Dirigent protein 22 is a protein from flowering plants. The site considered here is a set of β-strands and adjoining loops that includes its C-terminal end, and the binder is a 126-residue nanobody.

Target sequence: MIQKAVSNSSTSFGSITMTDNALTSDVPVNSTVVGQSQGFYAGAAQRELGFLMAMNFAFKTGKYNGSTITILGRNTVFSKVREMTVVGGSGIFRLARGYVEARTKWFDPKTGDATVEYNCYVLHY

Starting nanobody: EVQLVESGGGLVQPGGSLRLSCAASGRTISDYDMAWYRQAPGKGRELVAGIDVRGKTNYADSVKGRFTISRDNAKNTLYLQMNSLRPEDTAVYYCAARRVIHFGGIYIRLLGYDYWGQGTLVTVSS

Structure prediction before any mutation:
Amino acid sequence: MIQKAVSNSSTSFGSITMTDNALTSDVPVNSTVVGQSQGFYAGAAQRELGFLMAMNFAFKTGKYNGSTITILGRNTVFSKVREMTVVGGSGIFRLARGYVEARTKWFDPKTGDATVEYNCYVLHY
Amino acid sequence: EVQLVESGGGLVQPGGSLRLSCAASGRTISDYDMAWYRQAPGKGRELVAGIDVRGKTNYADSVKGRFTISRDNAKNTLYLQMNSLRPEDTAVYYCAARRVIHFGGIYIRLLGYDYWGQGTLVTVSS
């Protein structure tokens, strides 16, 4: 049963935004696309800014090429560090579990662009 | 495969200082989270301090303010500066590493540490 609630634009409650973002290297001088972050986030809190996020990190280079990590979790955008879960993966990450810490590295207020650093800790057999 | 060798252990009086070194070979440590663990006689191995590939550190509560972990990627060496030593710091100290794979702002590591040195003994006694 989906609870009927008043839409609140300040919290984005009830919104769903699909995402498909390039993942680029932030270590060498040239930024190269190394994968995609694909999924959605939904405004899931009525009285605060809190999102439910479901994302795949799909890797296109290196030994992880063709593999994915699947992230599902709550993202409180005002928190310095946001912890979400690794619920699984594909390829080399089959049956993976773990957690992810997300941190915003920089934000451009003119464009709304942001770079988020994800630190994944994967339990693997 | 990275190989780790600790040095700098020894006998020291309470309140004294030691600096442990962990020399790495085979691979550069720039792609590794690094840590110091210790094991006192009859006890399990416990984390003392960690430093990740980004340089972020963490410490066991028992050593905060007294111990400092650092890394020098150019020398391929991990350090532990141990100050204000106490008898309960007596243990074999181990250097540990785990590989971190980095893709576009995403850092991936397994939870456990995979590579270990042989240990260096630190004895704190009067």

All structures and binding changes described here are computed, not measured. Numbering runs sequentially along each chain, not by an antibody scheme, and residues belong to the nanobody unless marked as the target's.

## Trial 1: K56R

Problem: K56, in the CDR2 loop, sits near the like-charged target R103. True or false: K56R leaves predicted binding about the same?

Solution: False; the variant is predicted to bind better and becomes the working design. Arginine remains near that positive charge, but rests against target R103 and forms a salt bridge with target E117, which probably explains the gain.

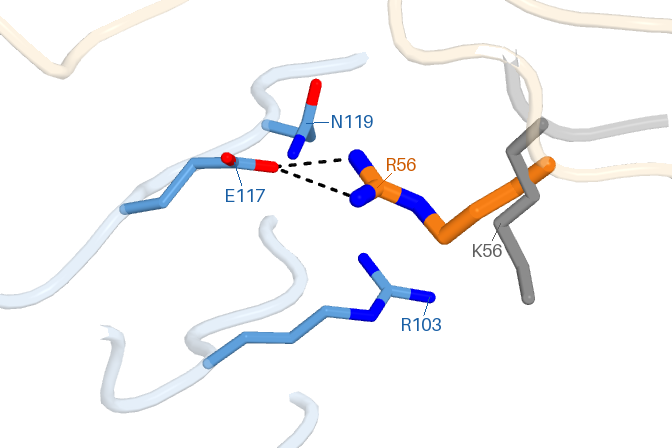
K56R beside target R103, E117 and N119, with the old side chain gray, the new one orange and target residues blue. Only one of the repeated predictions is pictured each time, with dashes for its possible hydrogen bonds; a bond that most other predictions lack is treated as absent in the text.

## Trial 2: R56Q

Problem: R56Q replaces that arginine, which touches target R103 and E117. Is the variant a stronger predicted binder?

Solution: No, weaker, so R56 stays. Glutamine makes no lasting target contact, plausibly because it is shorter and uncharged.

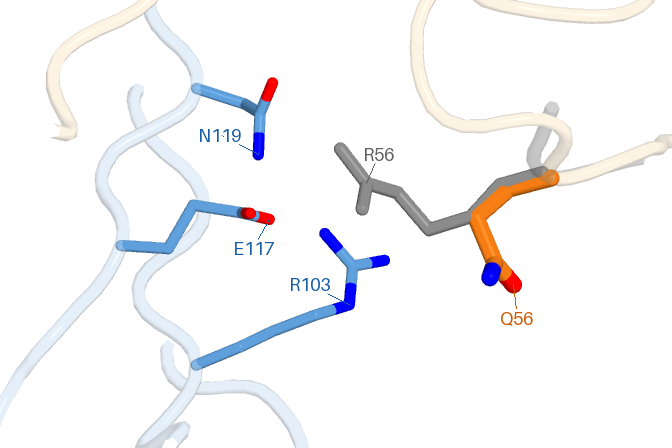
R56Q with target R103, E117 and N119.

## Trial 3: Y107H and I108M

Problem: In CDR3, Y107 lies against target E117 and N119, its backbone hydrogen-bonded to target Y118 and C120. I108 meets a hydrophobic patch including target F59, I69 and F93. What happens to modelled binding with Y107H and I108M?

Solution: It deteriorates sharply, and both are dropped. The variant cannot be placed reliably on the target. A smaller ring or a more flexible side chain might disturb the packing.

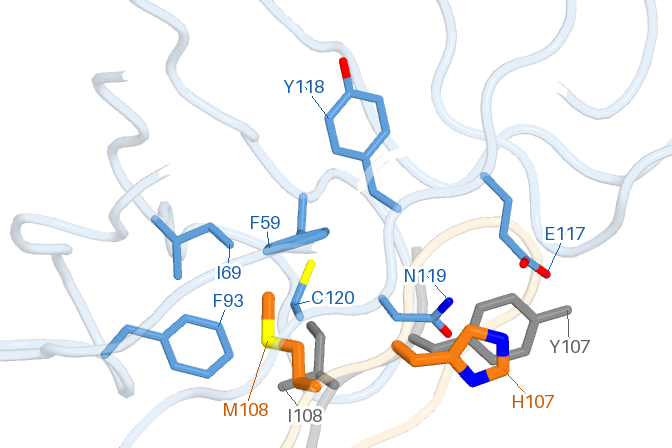
Y107H and I108M with target F59, I69, F93, E117 and N119.

## Trial 4: R98Y

Problem: R98, early in CDR3, leans on target Y121. Does R98Y raise predicted binding?

Solution: It doesn't; it lowers it greatly, so R98 stays. The bound structure is uncertain, but this lone mutation suggests that a rigid ring cannot replace arginine's flexible, charged side chain here.

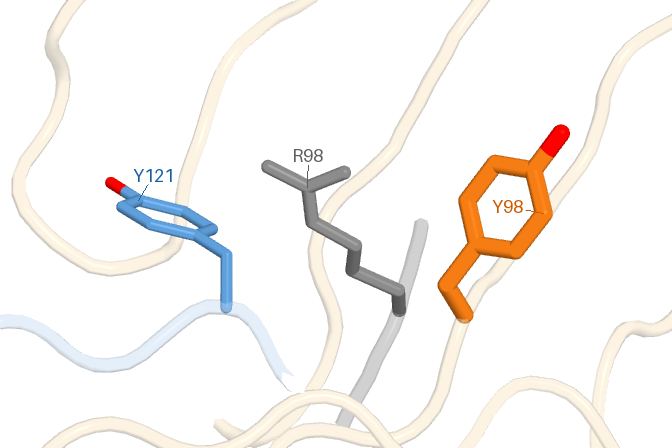
R98Y beside target Y121.

## Trial 5: R109W and L111R

Problem: In CDR3, R109 hydrogen-bonds to target N119 and touches target Y121, while L111 contacts target Y121, V122 and L123. Both pair their backbones with that strand. With R109W and L111R, is predicted binding tightened or loosened?

Solution: Greatly loosened, by the look of it, and neither is kept. No dependable complex emerges. Losing arginine's hydrogen bond or putting charge on a hydrophobic surface could each be responsible.

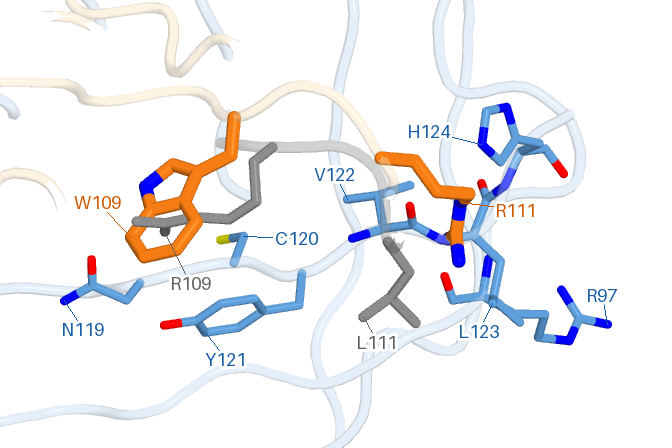
R109W and L111R, laid onto the earlier pose, with target N119, Y121, V122 and L123.

## Trial 6: R54K, F103V and L110M

Problem: R54, in CDR2, forms a salt bridge with target E117 near the positive target K105. In CDR3, F103 touches target V34, F59 and Y64, and L110 touches target V122 and H124. True or false: R54K, F103V and L110M together leave predicted binding about equal?

Solution: False; the variant is predicted to bind better, and all three carry forward. K54 only grazes target E117, V103 loses target Y64, and M110 keeps leucine's partners. Less repulsion from target K105 may help, but the contacts do not clearly explain the gain.

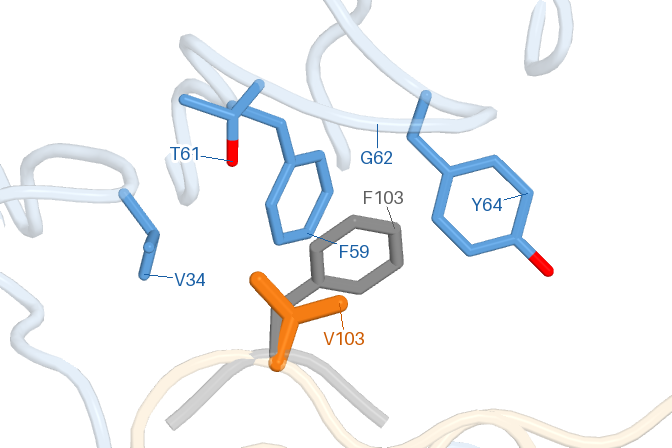
F103V with target V34, F59 and Y64.

## Trial 7: V103F and G105L

Problem: V103 touches target V34 and F59, while nearby G105 offers only backbone hydrogen bonding to target Y118. Is the variant with V103F and G105L a stronger predicted binder?

Solution: Yes, stronger, and it becomes the working design. F103 regains target Y64, while L105 keeps the backbone pairing and adds contact with target V116 and E117. Both probably bury more surface, though their contributions cannot be separated.

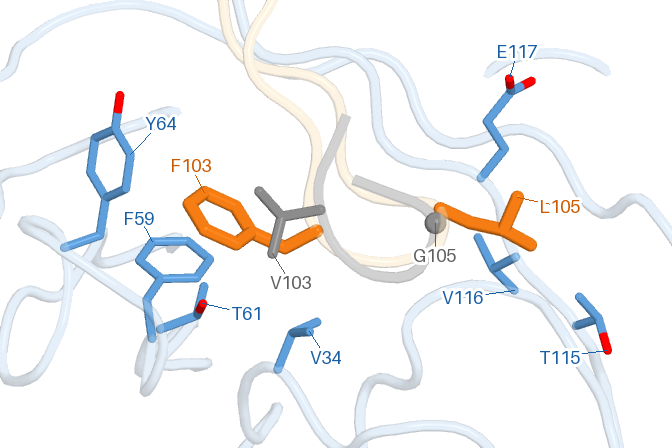
V103F and G105L with target V34, F59, Y64, V116 and E117.

## Trial 8: R56E, F103W and R109F

Problem: R56 pairs with target E117, F103 covers target V34, F59 and Y64, and R109 hydrogen-bonds to target N119. What happens to modelled binding with R56E, F103W and R109F?

Solution: It falls steeply, and all three are discarded. With no trustworthy structure, the suspects are repulsion from target E117, crowding by tryptophan and a lost hydrogen bond.

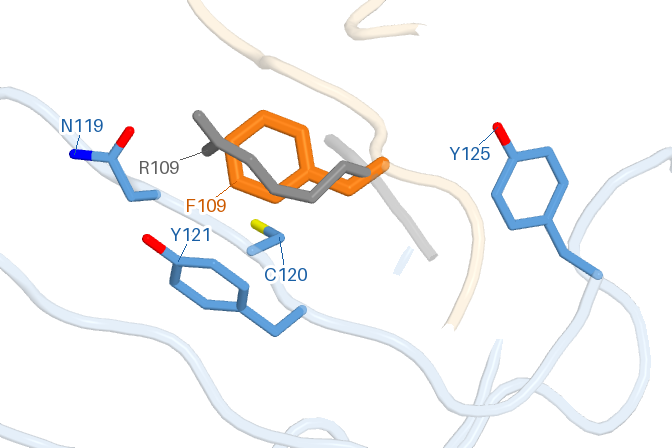
R109F, laid onto the earlier pose, with target N119, C120 and Y121.

## Trial 9: R109F and L111F

Problem: R109 lies across target N119 and Y121, and L111's side chain now rests on target Y99. Do R109F and L111F raise predicted binding?

Solution: They don't; they lower it severely and are left behind. The variant's placement is unresolved, but two stiff rings may fit poorly along this strand, and neither can replace arginine's hydrogen bond.

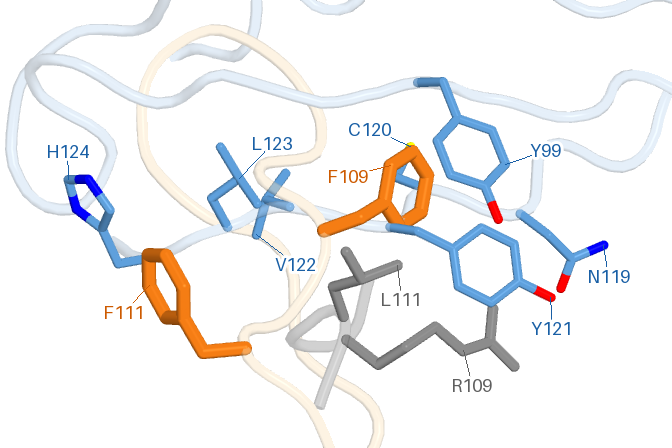
R109F and L111F, laid onto the earlier pose, with target Y99, N119 and Y121.

## Trial 10: I101F, I106Y and R109T

Problem: In CDR3, I101 touches target Y64 and Y125, I106 nestles against target L23, F57 and Y118, and R109 engages target N119 and Y121. With I101F, I106Y and R109T, is predicted binding tightened or loosened?

Solution: Much loosened, it seems, so none is adopted. No reliable arrangement is found. The rings may be too bulky, or threonine too short to reach arginine's partners.

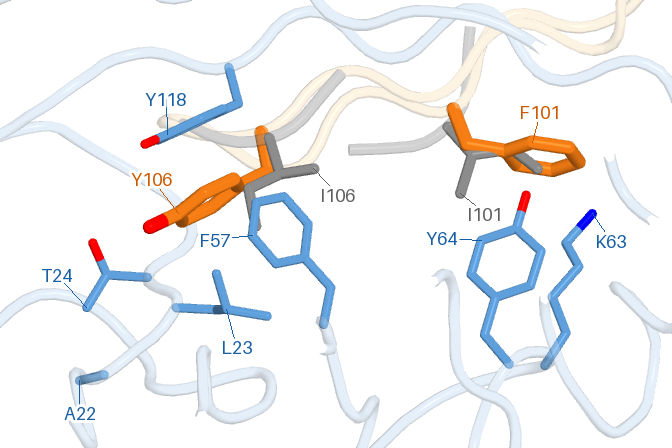
I101F and I106Y with target L23, F57, Y64 and Y118.

## Trial 11: L105V and R109W

Problem: L105 touches target V116 and E117, and R109 meets target N119 and Y121. True or false: L105V with R109W leaves predicted binding about level?

Solution: False; the variant is predicted to bind far worse and is set aside. Its bound structure is unclear. Valine may contribute, but every variant so far lacking R109 fares badly, which points toward the arginine without isolating it.

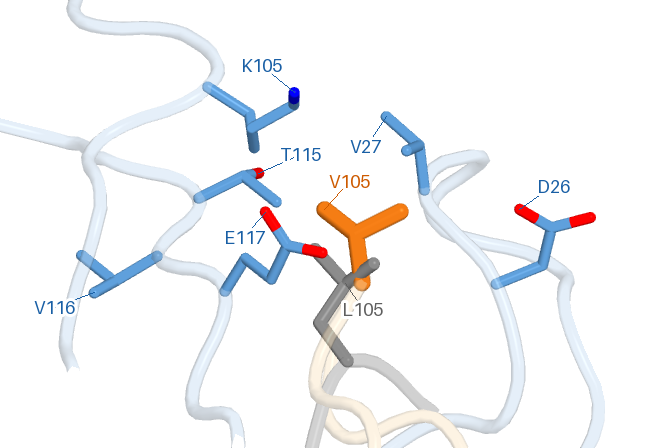
L105V with target T115, V116 and E117.

## Trial 12: I101V, Y107L and I108L

Problem: I101 touches target Y64 and Y125, Y107 touches target E117 and N119, and I108 contacts target F59, I69, F93 and C120. Do I101V, Y107L and I108L make a stronger predicted binder?

Solution: No, an equivalent one, so the working design stands. V101 just brushes target Y64, L107 preserves tyrosine's contacts, and L108 settles against target F59, Y64 and F93. Intact backbone pairing, and a salt bridge gained between K54 and target E117, may explain the tolerance.

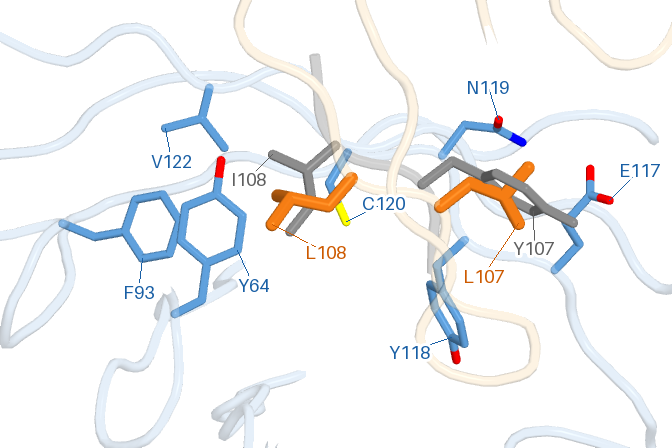
Y107L and I108L with target Y64, F93, E117 and N119.

## Trial 13: R98W, F103S and M110Y

Problem: R98 touches target Y121, F103 covers target V34, F59 and Y64, and M110 meets target H124 and Y125. What happens to modelled binding with R98W, F103S and M110Y?

Solution: It worsens greatly, and none is retained. There is no convincing complex to inspect, but R98W echoes R98Y, and small, polar serine probably covers the hydrophobic patch poorly.

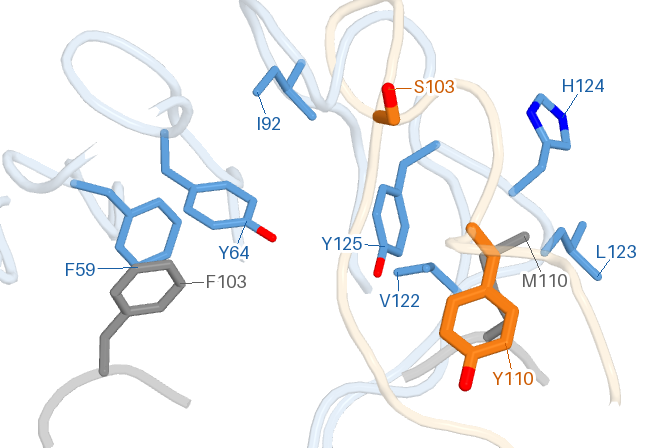
F103S and M110Y, laid onto the earlier pose, with target F59, Y64, H124 and Y125.

## Trial 14: K54E

Problem: K54 makes only glancing contact with target E117. Does the charge reversal K54E raise predicted binding?

Solution: It doesn't; predicted binding is flat, and K54 stays. E54 sits near the like-charged target E117 at no evident cost, suggesting that this position is peripheral.

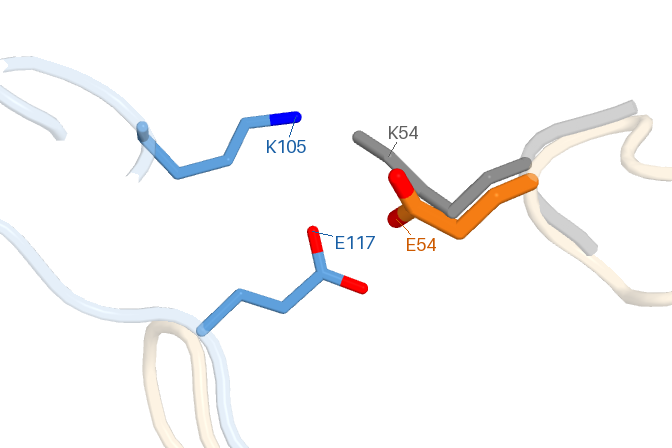
K54E with target K105 and E117.

## Trial 15: R56T, L105Q and I108L

Problem: R56 pairs with target E117, L105 touches target V116 and E117, and I108 contacts target F59, I69, F93 and C120. With R56T, L105Q and I108L, is predicted binding tightened or loosened?

Solution: Apparently loosened a great deal, so all are dropped. The nanobody shifts, T56 has no stable contact, Q105's side chain moves to target T115, and L108 keeps only target F59 and F93. Since trial 12 tolerates I108L, the other two mutations are likelier causes.

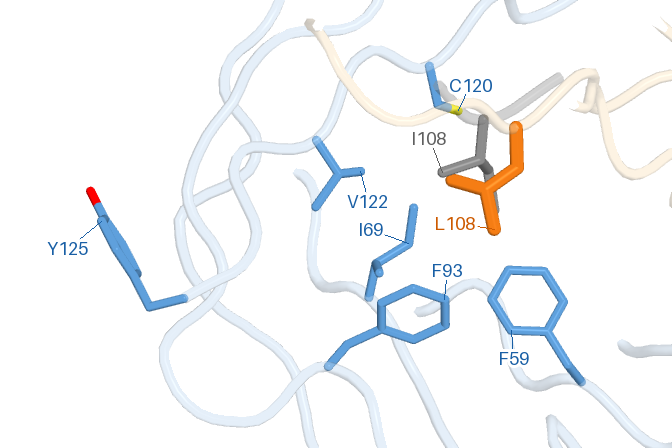
I108L with target F59, I69, F93 and C120.

## Trial 16: F103L, I106L and Y107F

Problem: F103 touches target V34, F59 and Y64, I106 touches target L23, F57 and Y118, and Y107 lies on target E117 and N119. True or false: F103L, I106L and Y107F leave predicted binding about equal?

Solution: False; the variant is predicted to bind far worse and is not kept. L103 loses target V34, L106 trades target L23 for target F59, and I108 loses target F59. F107 retains tyrosine's contacts, so altered hydrophobic fit around 103 and 106 is the likelier explanation.

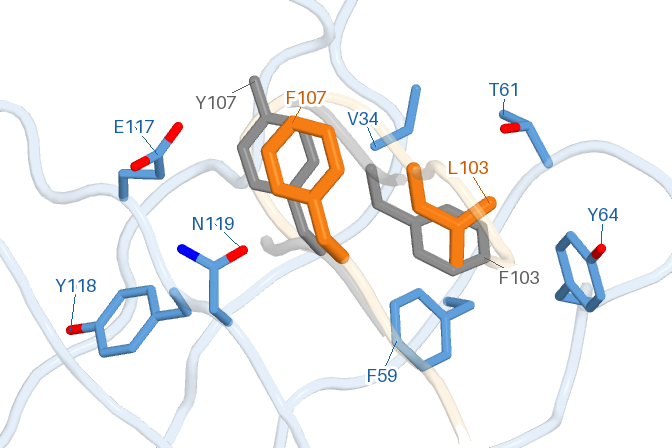
F103L and Y107F with target V34, F59, Y64, E117 and N119.

## What this target wants

The best design in the series comes from trial 7. It carries R54K, K56R, G105L and L110M, and is predicted to bind far better than the start.

Final sequence: EVQLVESGGGLVQPGGSLRLSCAASGRTISDYDMAWYRQAPGKGRELVAGIDVKGRTNYADSVKGRFTISRDNAKNTLYLQMNSLRPEDTAVYYCAARRVIHFGLIYIRMLGYDYWGQGTLVTVSS

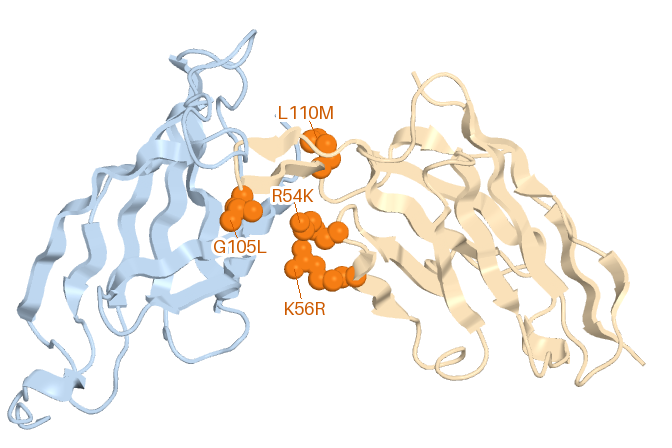
The final complex, with the target pale blue, the nanobody pale orange and side chains that differ from the start as orange spheres.

The predictions favor a CDR3 that pairs like an extra β-strand with target Y118, C120 and V122, through the backbone at positions 105, 107, 109 and 111. Around it they favor closely fitting hydrophobic side chains, namely F103, L105, I106, I108 and L111, though this evidence comes from combined mutations. They also favor arginine at 56 to reach target E117, at 98 against target Y121, and probably at 109 to hydrogen-bond with target N119.

Position 54 accepts either charge, and V101, L107 and L108 are tolerated together. The predictions argue against short neutral side chains at 56, aromatic rings at 98 and probably 109, and assuming that similar hydrophobic residues are interchangeable at 103 and 106.